The target is a MerR family transcriptional regulator from Neisseriaceae, possibly a single domain of it: MMNISQAAAESGLSSKQIRDYEKHGLIASAARSEAGYRRYGQADLARLRFIRHAREVGFSLPQIGQLLSLQHNPQ

The starting binder is an antibody Fv, with heavy and light chains each numbered sequentially: VH: EVQLLESGGGVVQPGGSLRLSCAASGFTFSDSSMNWVRQAPGRGLEWVSAIIDDGSRIYYADSVKGRFTISRDNSKNTLYLQMNSLRAEDTAVYYCAKGPFGDFAIILIDILYYWGQGTLVTVSS VL: DIVMTQSPLSLPVTPGEPASISCRSSQSLQKSKGIDLLDWYLQKPGQSPQLLIYLVSNRFSGVPDRFSGSGSGTDFTLKISRVEAEDVGVYYCMQGLQPPWTFGQGTRLEIK

Structure prediction before any mutation:
């Protein structure tokens, strides 16, 4: 499990972008530590990297939401 | 600036072999799927082969299966096409093209964002 | 294999006039709701192909806004609102939905 700064570094996103994607429902609300900090796992990181890749190729946020359903069942 | 530079084309007899290379720069090569596309003189475009970022999935057009082998060396930022048992109908300009990130290729999405200058392969007696 | 059929195959145009190119696929190119995997490429004389429009209607970097794409399912259109001399070349549609990825036959746009 990693904090938001580590997730940002590993995904190539900013912490603000990660919060925005959570707010828009592109990723699930992060689990919280006992101190209330966001925690991110490997599945969250893969999803964040997919979102970054989709943005770089020019997909809109609604299109990214549709593509993320394909990630859930890639076949 | 994305750059792709094909090399290794030339004249070869039917049944012969050639190995094409594509040197890549200006992007993270190891994150992208890569493609070969060919164009016979005076003809349209034909997709030949694709390989995802880590090389774990490879696709071929039926016309080249069993004769051509796509590969990549991510440490050298280079894409390859080994062409064996060449036929006259393989005569074409061969382009390498940058596809999407590998996680897109896994869900079977391909877009050819950047193309090289091409290298000519001529198969003739 | 998904067959891509373009029309017309030859398109002579007077400079300053609009042009329209049709591309039809033998099956739907819809990957997901609102996502159809149809791209357009331009090959100018003596050059390699270049991406023009991706995902039906999105102009690639540096492509002038006189180019637009539309369509869904099996029917797609590329439009040039006002043809310029630099637009001469062969236009190809391509389906990006499933291997083998396939191109249309090409439409040669020429100035008459």
């Amino acid at each position: 499990m990693m904090n938001i700064s580590q997730a940002a570094a590993e995904s190539g996103l900013s912490s603000k972008q990660i919060r925005d994607y959570e707010k828009h429902g592109l990723i699930a609300s992060a689990a919280r530590s006992e101190a209330g900090y966001r925690r991110y796992g490997q599945a969250d990181l893969a999803r964040l990297r997919f979102i970054r890749h989709a943005r770089e190729v020019g997909f809109s946020l609604p299109q990214i939401g549709q593509l993320l359903s394909l990630q859930h069942n890639p076949q | 600036e994305v750059q792709l530079l094909e090399s290794g084309g030339g004249v070869v007899q039917p049944g012969g072999s050639l190995r094409l290379s594509c040197a890549a720069s200006g992007f993270t090569f190891s994150d992208s799927s890569m493609n070969w596309v060919r164009q016979a003189p005076g003809r349209g475009l034909e997709w030949v082969s694709a390989i995802i970022d880590d090389g774990s999935r490879i696709y071929y057009a039926d016309s080249v299966k069993g004769r051509f082998t796509i590969s990549r060396d991510n440490s050298k930022n280079t894409l390859y096409l080994q062409m064996n048992s060449l036929r006259a109908e393989d005569t074409a300009v061969y382009y390498c093209a940058k596809g999407p990130f590998g996680d897109f290729a896994i869900i079977l999405i391909d877009i050819l964002y950047y193309w090289g200058q091409g290298t000519l392969v001529t198969v003739s007696s | 294999d998904i067959v891509m059929t373009q029309s017309p195959l030859s398109l002579p145009v007077t400079p300053g006039e609009p042009a329209s190119i049709s591309c039809r696929s033998s099956q739907s190119l819809q990957k997901s709701k609102g996502i159809d995997l149809l791209d357009w490429y331009l090959q100018k004389p003596g050059q390699s192909p270049q991406l023009l429009i991706y995902l039906v209607s999105n102009r690639f970097s540096g492509v002038p806004d006189r180019f637009s794409g539309s369509g869904s399912g099996t029917d797609f259109t590329l439009k040039i609102s006002r043809v310029e001399a630099e637009d001469v070349g062969v236009y190809y549609c391509m389906q990006g939905l499933q291997p083998p990825w396939t191109f249309g036959q090409g439409t040669r746009l020429e100035i008459k």

The site on the target comprises helical residues R49, F50, R52, H53, A54, E56 and V57, loop residues G58 and F59, and helical residues Q63, Q66, L67, L70 and Q71. At the outset, CDR-H3 lies against target F50 through F59 and reaches L70. CDR-L1 meets target Q63, L67 and L70, while light Y54 and L55 lie against target V57 and F59, respectively. All structures and binding effects are computed, not measured. Each round is compared with the baseline, the best design up to that point.

## Round 1

Light N58K, in CDR-L2, is predicted to boost binding and enters the baseline. The asparagine has no steady contact, whereas the lysine rests against target G58 and hydrogen-bonds to its backbone. Its longer side chain probably brings the loop within reach. Light S32 also gains contact with target Q66.

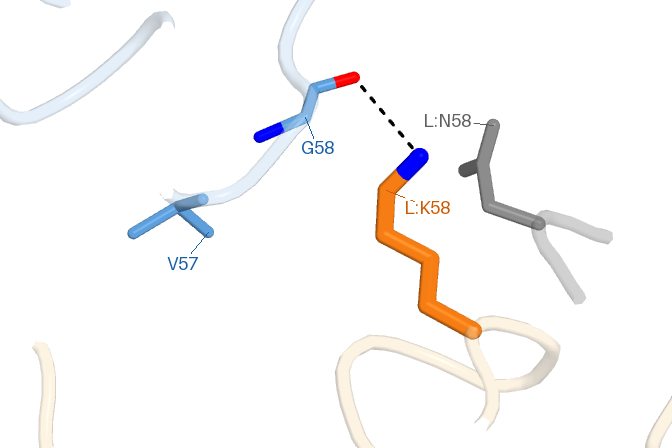
Light N58K beside target V57 and G58, with the old side chain gray, the new one orange and target residues blue. Dashes in these pictures mark polar contacts in a single prediction; the text follows the consensus of the predictions, so the two can differ.

## Round 2

Heavy F101T and F104M, with light G34Q and I35N, rank far worse and are discarded. The complex can no longer be modelled with confidence, so the new contacts are unknown. In the baseline, heavy F101 touches target H53, heavy F104 covers target F50, H53, A54, V57 and F59, and light I35 meets target F59, Q63 and L67. Light G34 makes a backbone hydrogen bond to target Q63. Changing so much nonpolar surface at once may be responsible, but no mutation can be singled out.

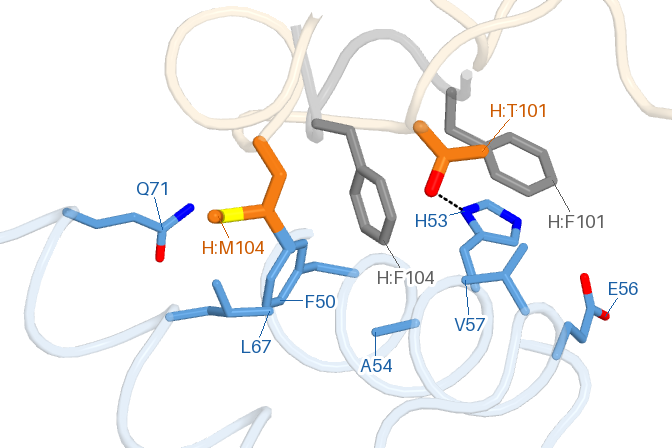
Heavy F104M and F101T near target F50, H53, A54, E56 and V57.

## Round 3

Light K33T underperforms in silico, and the lysine stays. The threonine lies against target Q66 and L70, where the lysine only grazes Q66. However, light S32 loses target Q66, and light G34 loses its backbone bond to target Q63. The β-branched residue may disturb CDR-L1, costing its neighbors more than it gains.

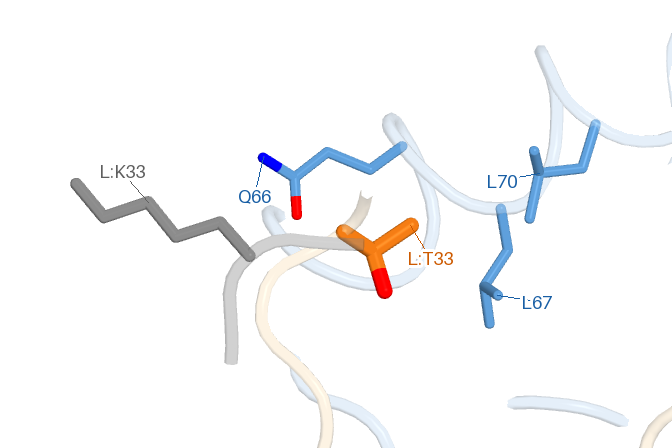
Light K33T with target Q66, L67 and L70.

## Round 4

With heavy F104L, the modelled interaction gets stronger, and the mutation is kept. The leucine retains target F50, H53 and A54 but gives up V57 and F59, while heavy I109 gains target L67. A smaller hydrophobic side chain may let CDR-H3 settle more closely, even though it touches less of the target itself.

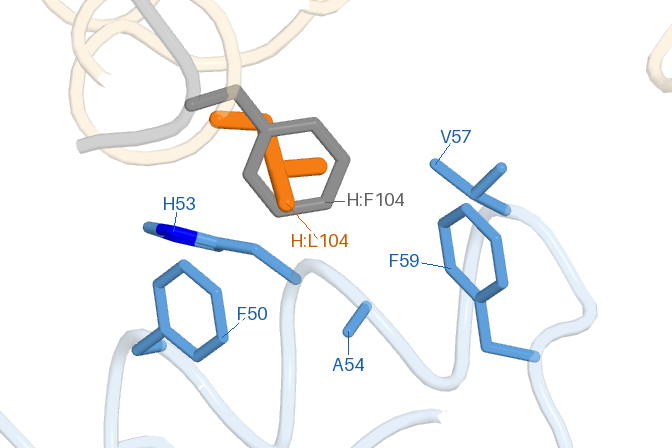
Heavy F104L among target F50, H53, A54, V57 and F59.

## Round 5

Heavy D103P ranks worse and is dropped. The aspartate sits against target F50 and H53 and hydrogen-bonds to the histidine; the proline merely brushes F50 and Q71. Heavy I107 and I109 also lose target F50 and L67, respectively. New contacts from heavy F101 to target R49 and heavy L108 to target F59 apparently fail to compensate.

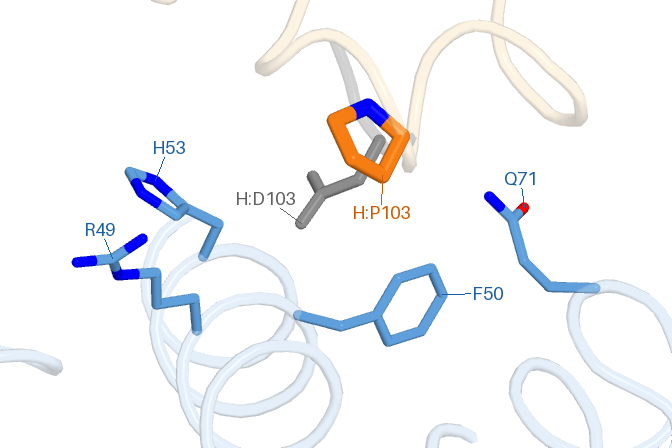
Heavy D103P near target R49, F50, H53 and Q71.

## Round 6

Heavy F101Y, light S32L and light Y54K together outperform the baseline in silico and are all adopted. Heavy Y101 stays against target H53 and now hydrogen-bonds to E56, whose carboxylate suits a hydroxyl partner. Light L32 trades a hydrogen bond to target Q66 for nonpolar contact spanning Q66, L67 and L70. At framework position 54, the lysine keeps the bond to the target V57 backbone, while light L55 takes over packing against that residue. The individual contributions are not separated here.

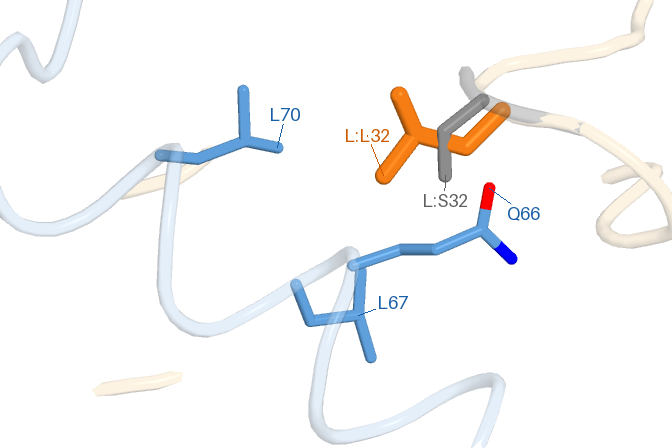
Light S32L against target Q66, L67 and L70.

## Round 7

Light K54Y, a reversion, leaves predicted binding about the same, so the baseline keeps the lysine. Both residues hydrogen-bond to the target V57 backbone, and the tyrosine reclaims the V57 packing from light L55. This suggests that the gain in round 6 comes mainly from heavy F101Y, light S32L or both.

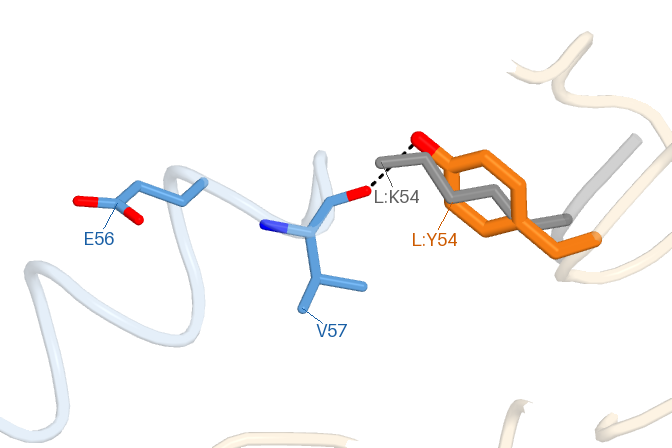
Light K54Y beside target E56 and V57.

## Round 8

Heavy D31E, S32Y and I107L, combined with light G34D, rank better and form the new baseline. The CDR-H1 positions, 31 and 32, have no steady contact before or after. Heavy L107 retains target F50 and L70 and exchanges L67 for Q71. Light D34 preserves the backbone bond to target Q63, while light K31 and K58 lose target L70 and G58, respectively. The contacts do not clearly explain the gain.

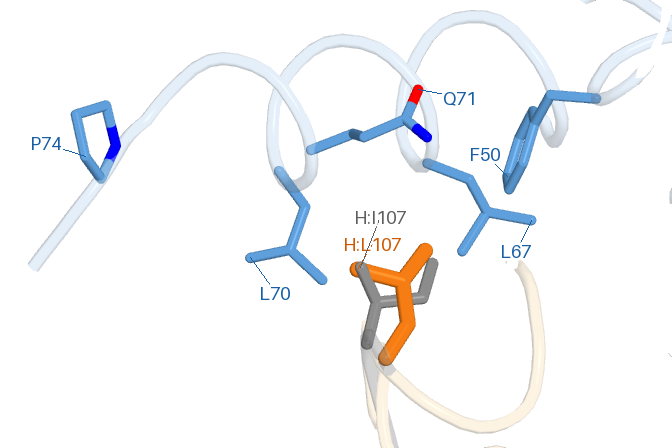
Heavy I107L with target F50, L67, L70 and Q71.

## Round 9

Light K33Y, D34L and L55Q are predicted to diminish binding sharply, and none is retained. Y33 loses the backbone hydrogen bond that K33 now makes to target Q66. L34 keeps its bond to target Q63 and adds packing against Q63, Q66 and L67, but light L32 loses L67. Q55 leaves target V57 and F59 to hydrogen-bond with the G58 backbone. Uncovering those hydrophobic residues and losing the Q66 bond are both plausible costs.

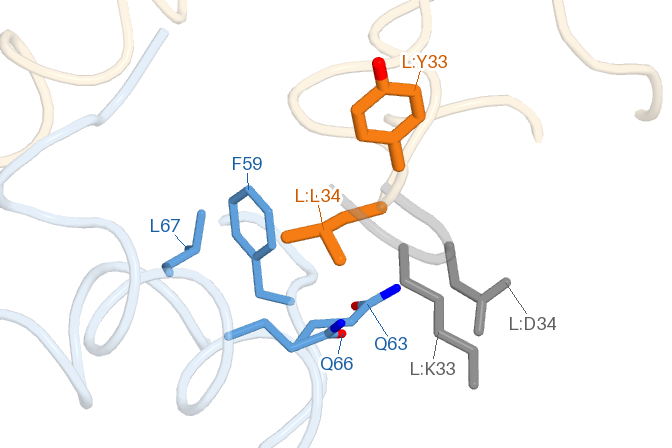
Light D34L and K33Y near target F59, Q63, Q66 and L67.

## Round 10

Light L97I makes no appreciable difference to the ranking and is not adopted. Neither side chain at this CDR-L3 position steadily touches the target, which fits the result. Elsewhere, heavy I109 and light I35 lose target F59, and light L55 gains target G58, with little net effect.

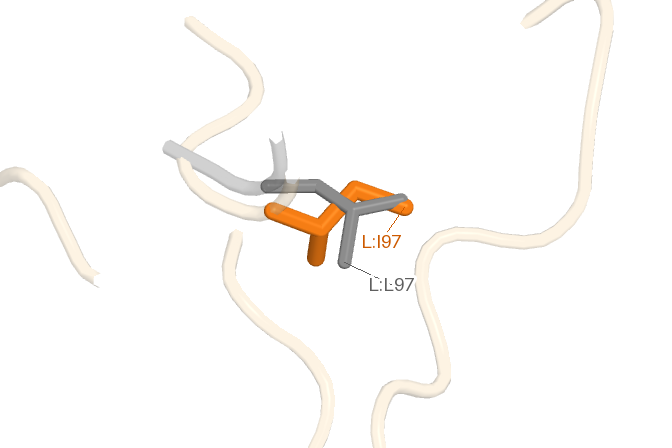
Light L97I, with no target residue close enough to be drawn.

## Round 11

After heavy L107Y, light L32I and light K33R, the modelled interaction is weaker, and the baseline stands. Heavy Y107 keeps the leucine's contacts and adds target L67 and a hydrogen bond to Q71. Light I32 adds target Q63, and light R33 preserves the backbone bond to target Q66. Light I35 loses target L67, perhaps through crowding, but the mostly richer contacts leave the decline unexplained.

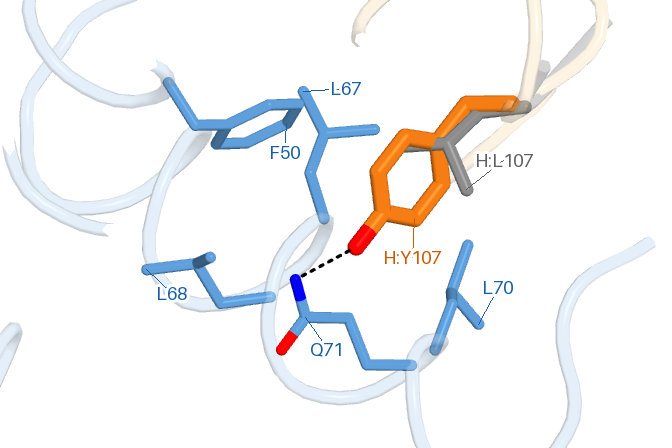
Heavy L107Y among target F50, L67, L70 and Q71.

## Round 12

Heavy D103I underperforms by a wide margin in silico and is rejected. The isoleucine touches target F50 and Q71 but cannot replace the hydrogen bond to H53. Heavy Y101 also loses its bond to target E56, and heavy L104 loses target H53 and A54. Taken with round 5, this suggests that the aspartate holds CDR-H3 in register on the helix.

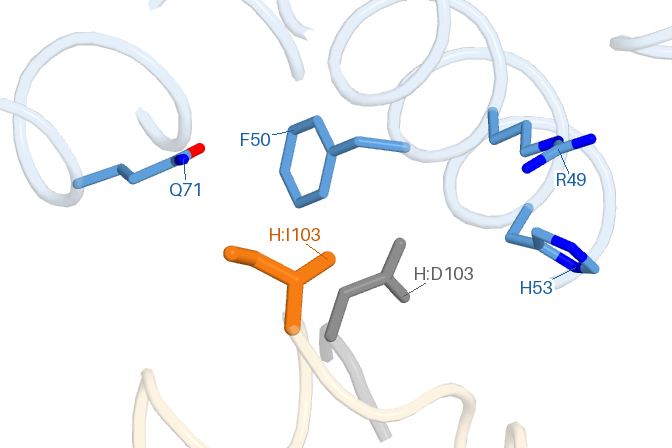
Heavy D103I near target R49, F50, H53 and Q71.

## Round 13

Predicted binding is essentially unchanged by heavy Y113D, and the tyrosine remains. By this stage it only skims target V57, and the aspartate has no steady contact, so little appears to be at stake at this end of CDR-H3.

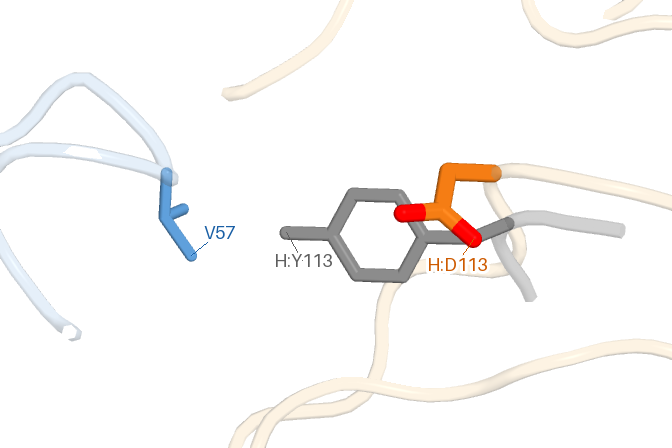
Heavy Y113D beside target V57.

## Round 14

Heavy Y101F and D103L, with light L32S and D34N, rank much worse and are set aside. Heavy F101 lacks the hydroxyl for target E56, and heavy L103 keeps target F50 but loses H53, as does heavy L104. Light S32 regains its hydrogen bond to target Q66 but gives up L67, while light N34 maintains the bond to target Q63. Removing D103 could account for much of the loss, as in round 12, although the two reversions may contribute.

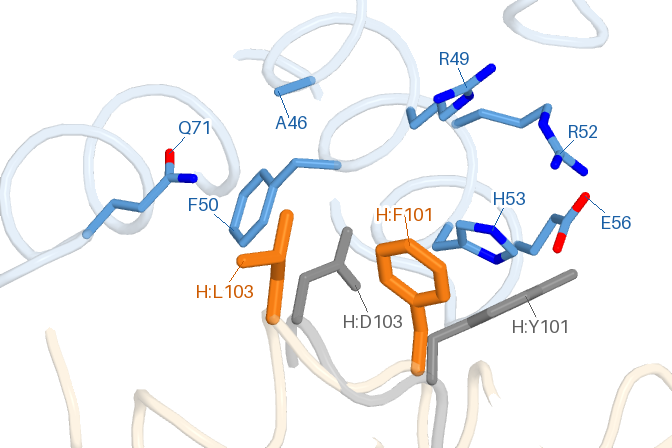
Heavy D103L and Y101F near target F50, H53 and E56.

## Round 15

The modelled interaction gets far weaker with heavy L104W and I109Y plus light K54F and L55V, so none is carried forward. The pose shifts. Heavy W104 reaches target F59 and L67 but leaves H53, and heavy Y109 loses target L67 and scarcely reaches F59. Light F54 lies against target V57 and F59 but cannot make the lysine's bonds to the E56 and V57 backbone; light V55 retains only target F59. Heavy Y32 gains a hydrogen bond to target H53, while heavy D103 and Y101 lose theirs to H53 and E56. The bulkier aromatics may push the antibody out of position.

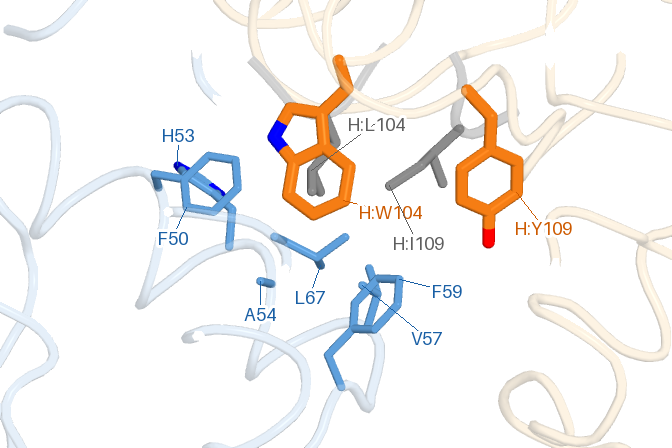
Heavy L104W and I109Y near target F50, H53, A54, F59 and L67.

## Round 16

Heavy L107V is predicted to diminish binding, and the leucine is kept. The valine retains target F50 but loses L70 and Q71, probably because it is too short to bridge the two helices. Light K58 regains target G58 without offsetting the loss.

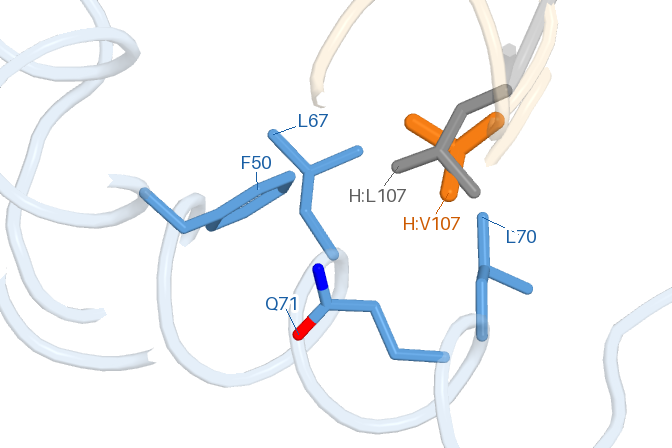
Heavy L107V with target F50, L67, L70 and Q71.

## Final design and interface preferences

The best design is the baseline from round 8, which ranks far better than the start and has a confidently predicted interface. It carries heavy D31E, S32Y, F101Y, F104L and I107L, and light S32L, G34D, Y54K and N58K.

Final sequence: VH: EVQLLESGGGVVQPGGSLRLSCAASGFTFSEYSMNWVRQAPGRGLEWVSAIIDDGSRIYYADSVKGRFTISRDNSKNTLYLQMNSLRAEDTAVYYCAKGPYGDLAILLIDILYYWGQGTLVTVSS VL: DIVMTQSPLSLPVTPGEPASISCRSSQSLQKLKDIDLLDWYLQKPGQSPQLLIKLVSKRFSGVPDRFSGSGSGTDFTLKISRVEAEDVGVYYCMQGLQPPWTFGQGTRLEIK

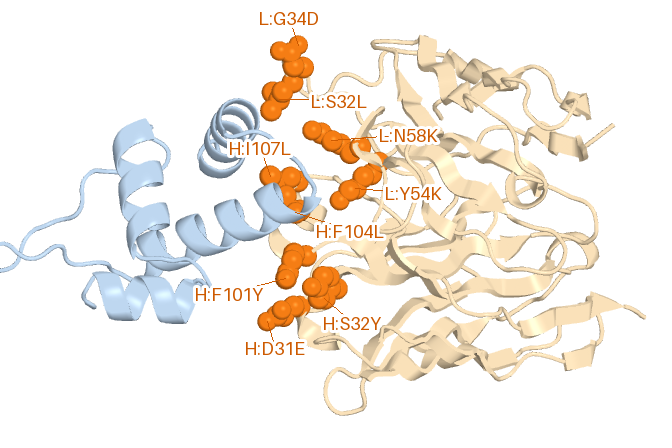
The whole final complex, with the target pale blue, the binder pale orange and side chains that differ from the start as orange spheres.

The predictions favor a medium-sized aliphatic core edged with hydrogen bonds. Heavy L104, L107 and I109, with light L32, I35 and L55, cover target F50, A54, V57, F59, L67 and L70. Leucine is preferred to phenylalanine at heavy 104 and to valine at heavy 107.

The clearest polar preference is for aspartate at heavy 103, paired with target H53. Beside it, heavy Y101 offers a hydroxyl to target E56, although its benefit is not isolated. Light 54 accepts lysine or tyrosine, both able to bond to the target V57 backbone, and light 33 and 34 make backbone bonds to target Q66 and Q63. Lysine at light 58 helps when introduced, though its G58 contact is intermittent. Heavy 113 and light 97 are indifferent to the substitutions tried.

The predictions argue against nonpolar residues at heavy 103 and threonine at light 33. From combined mutations only, they also disfavor bulky aromatics at heavy 104, 107 and 109, and polar replacements for light I35 and L55. Extra contacts at one position are a poor guide when neighboring residues lose theirs.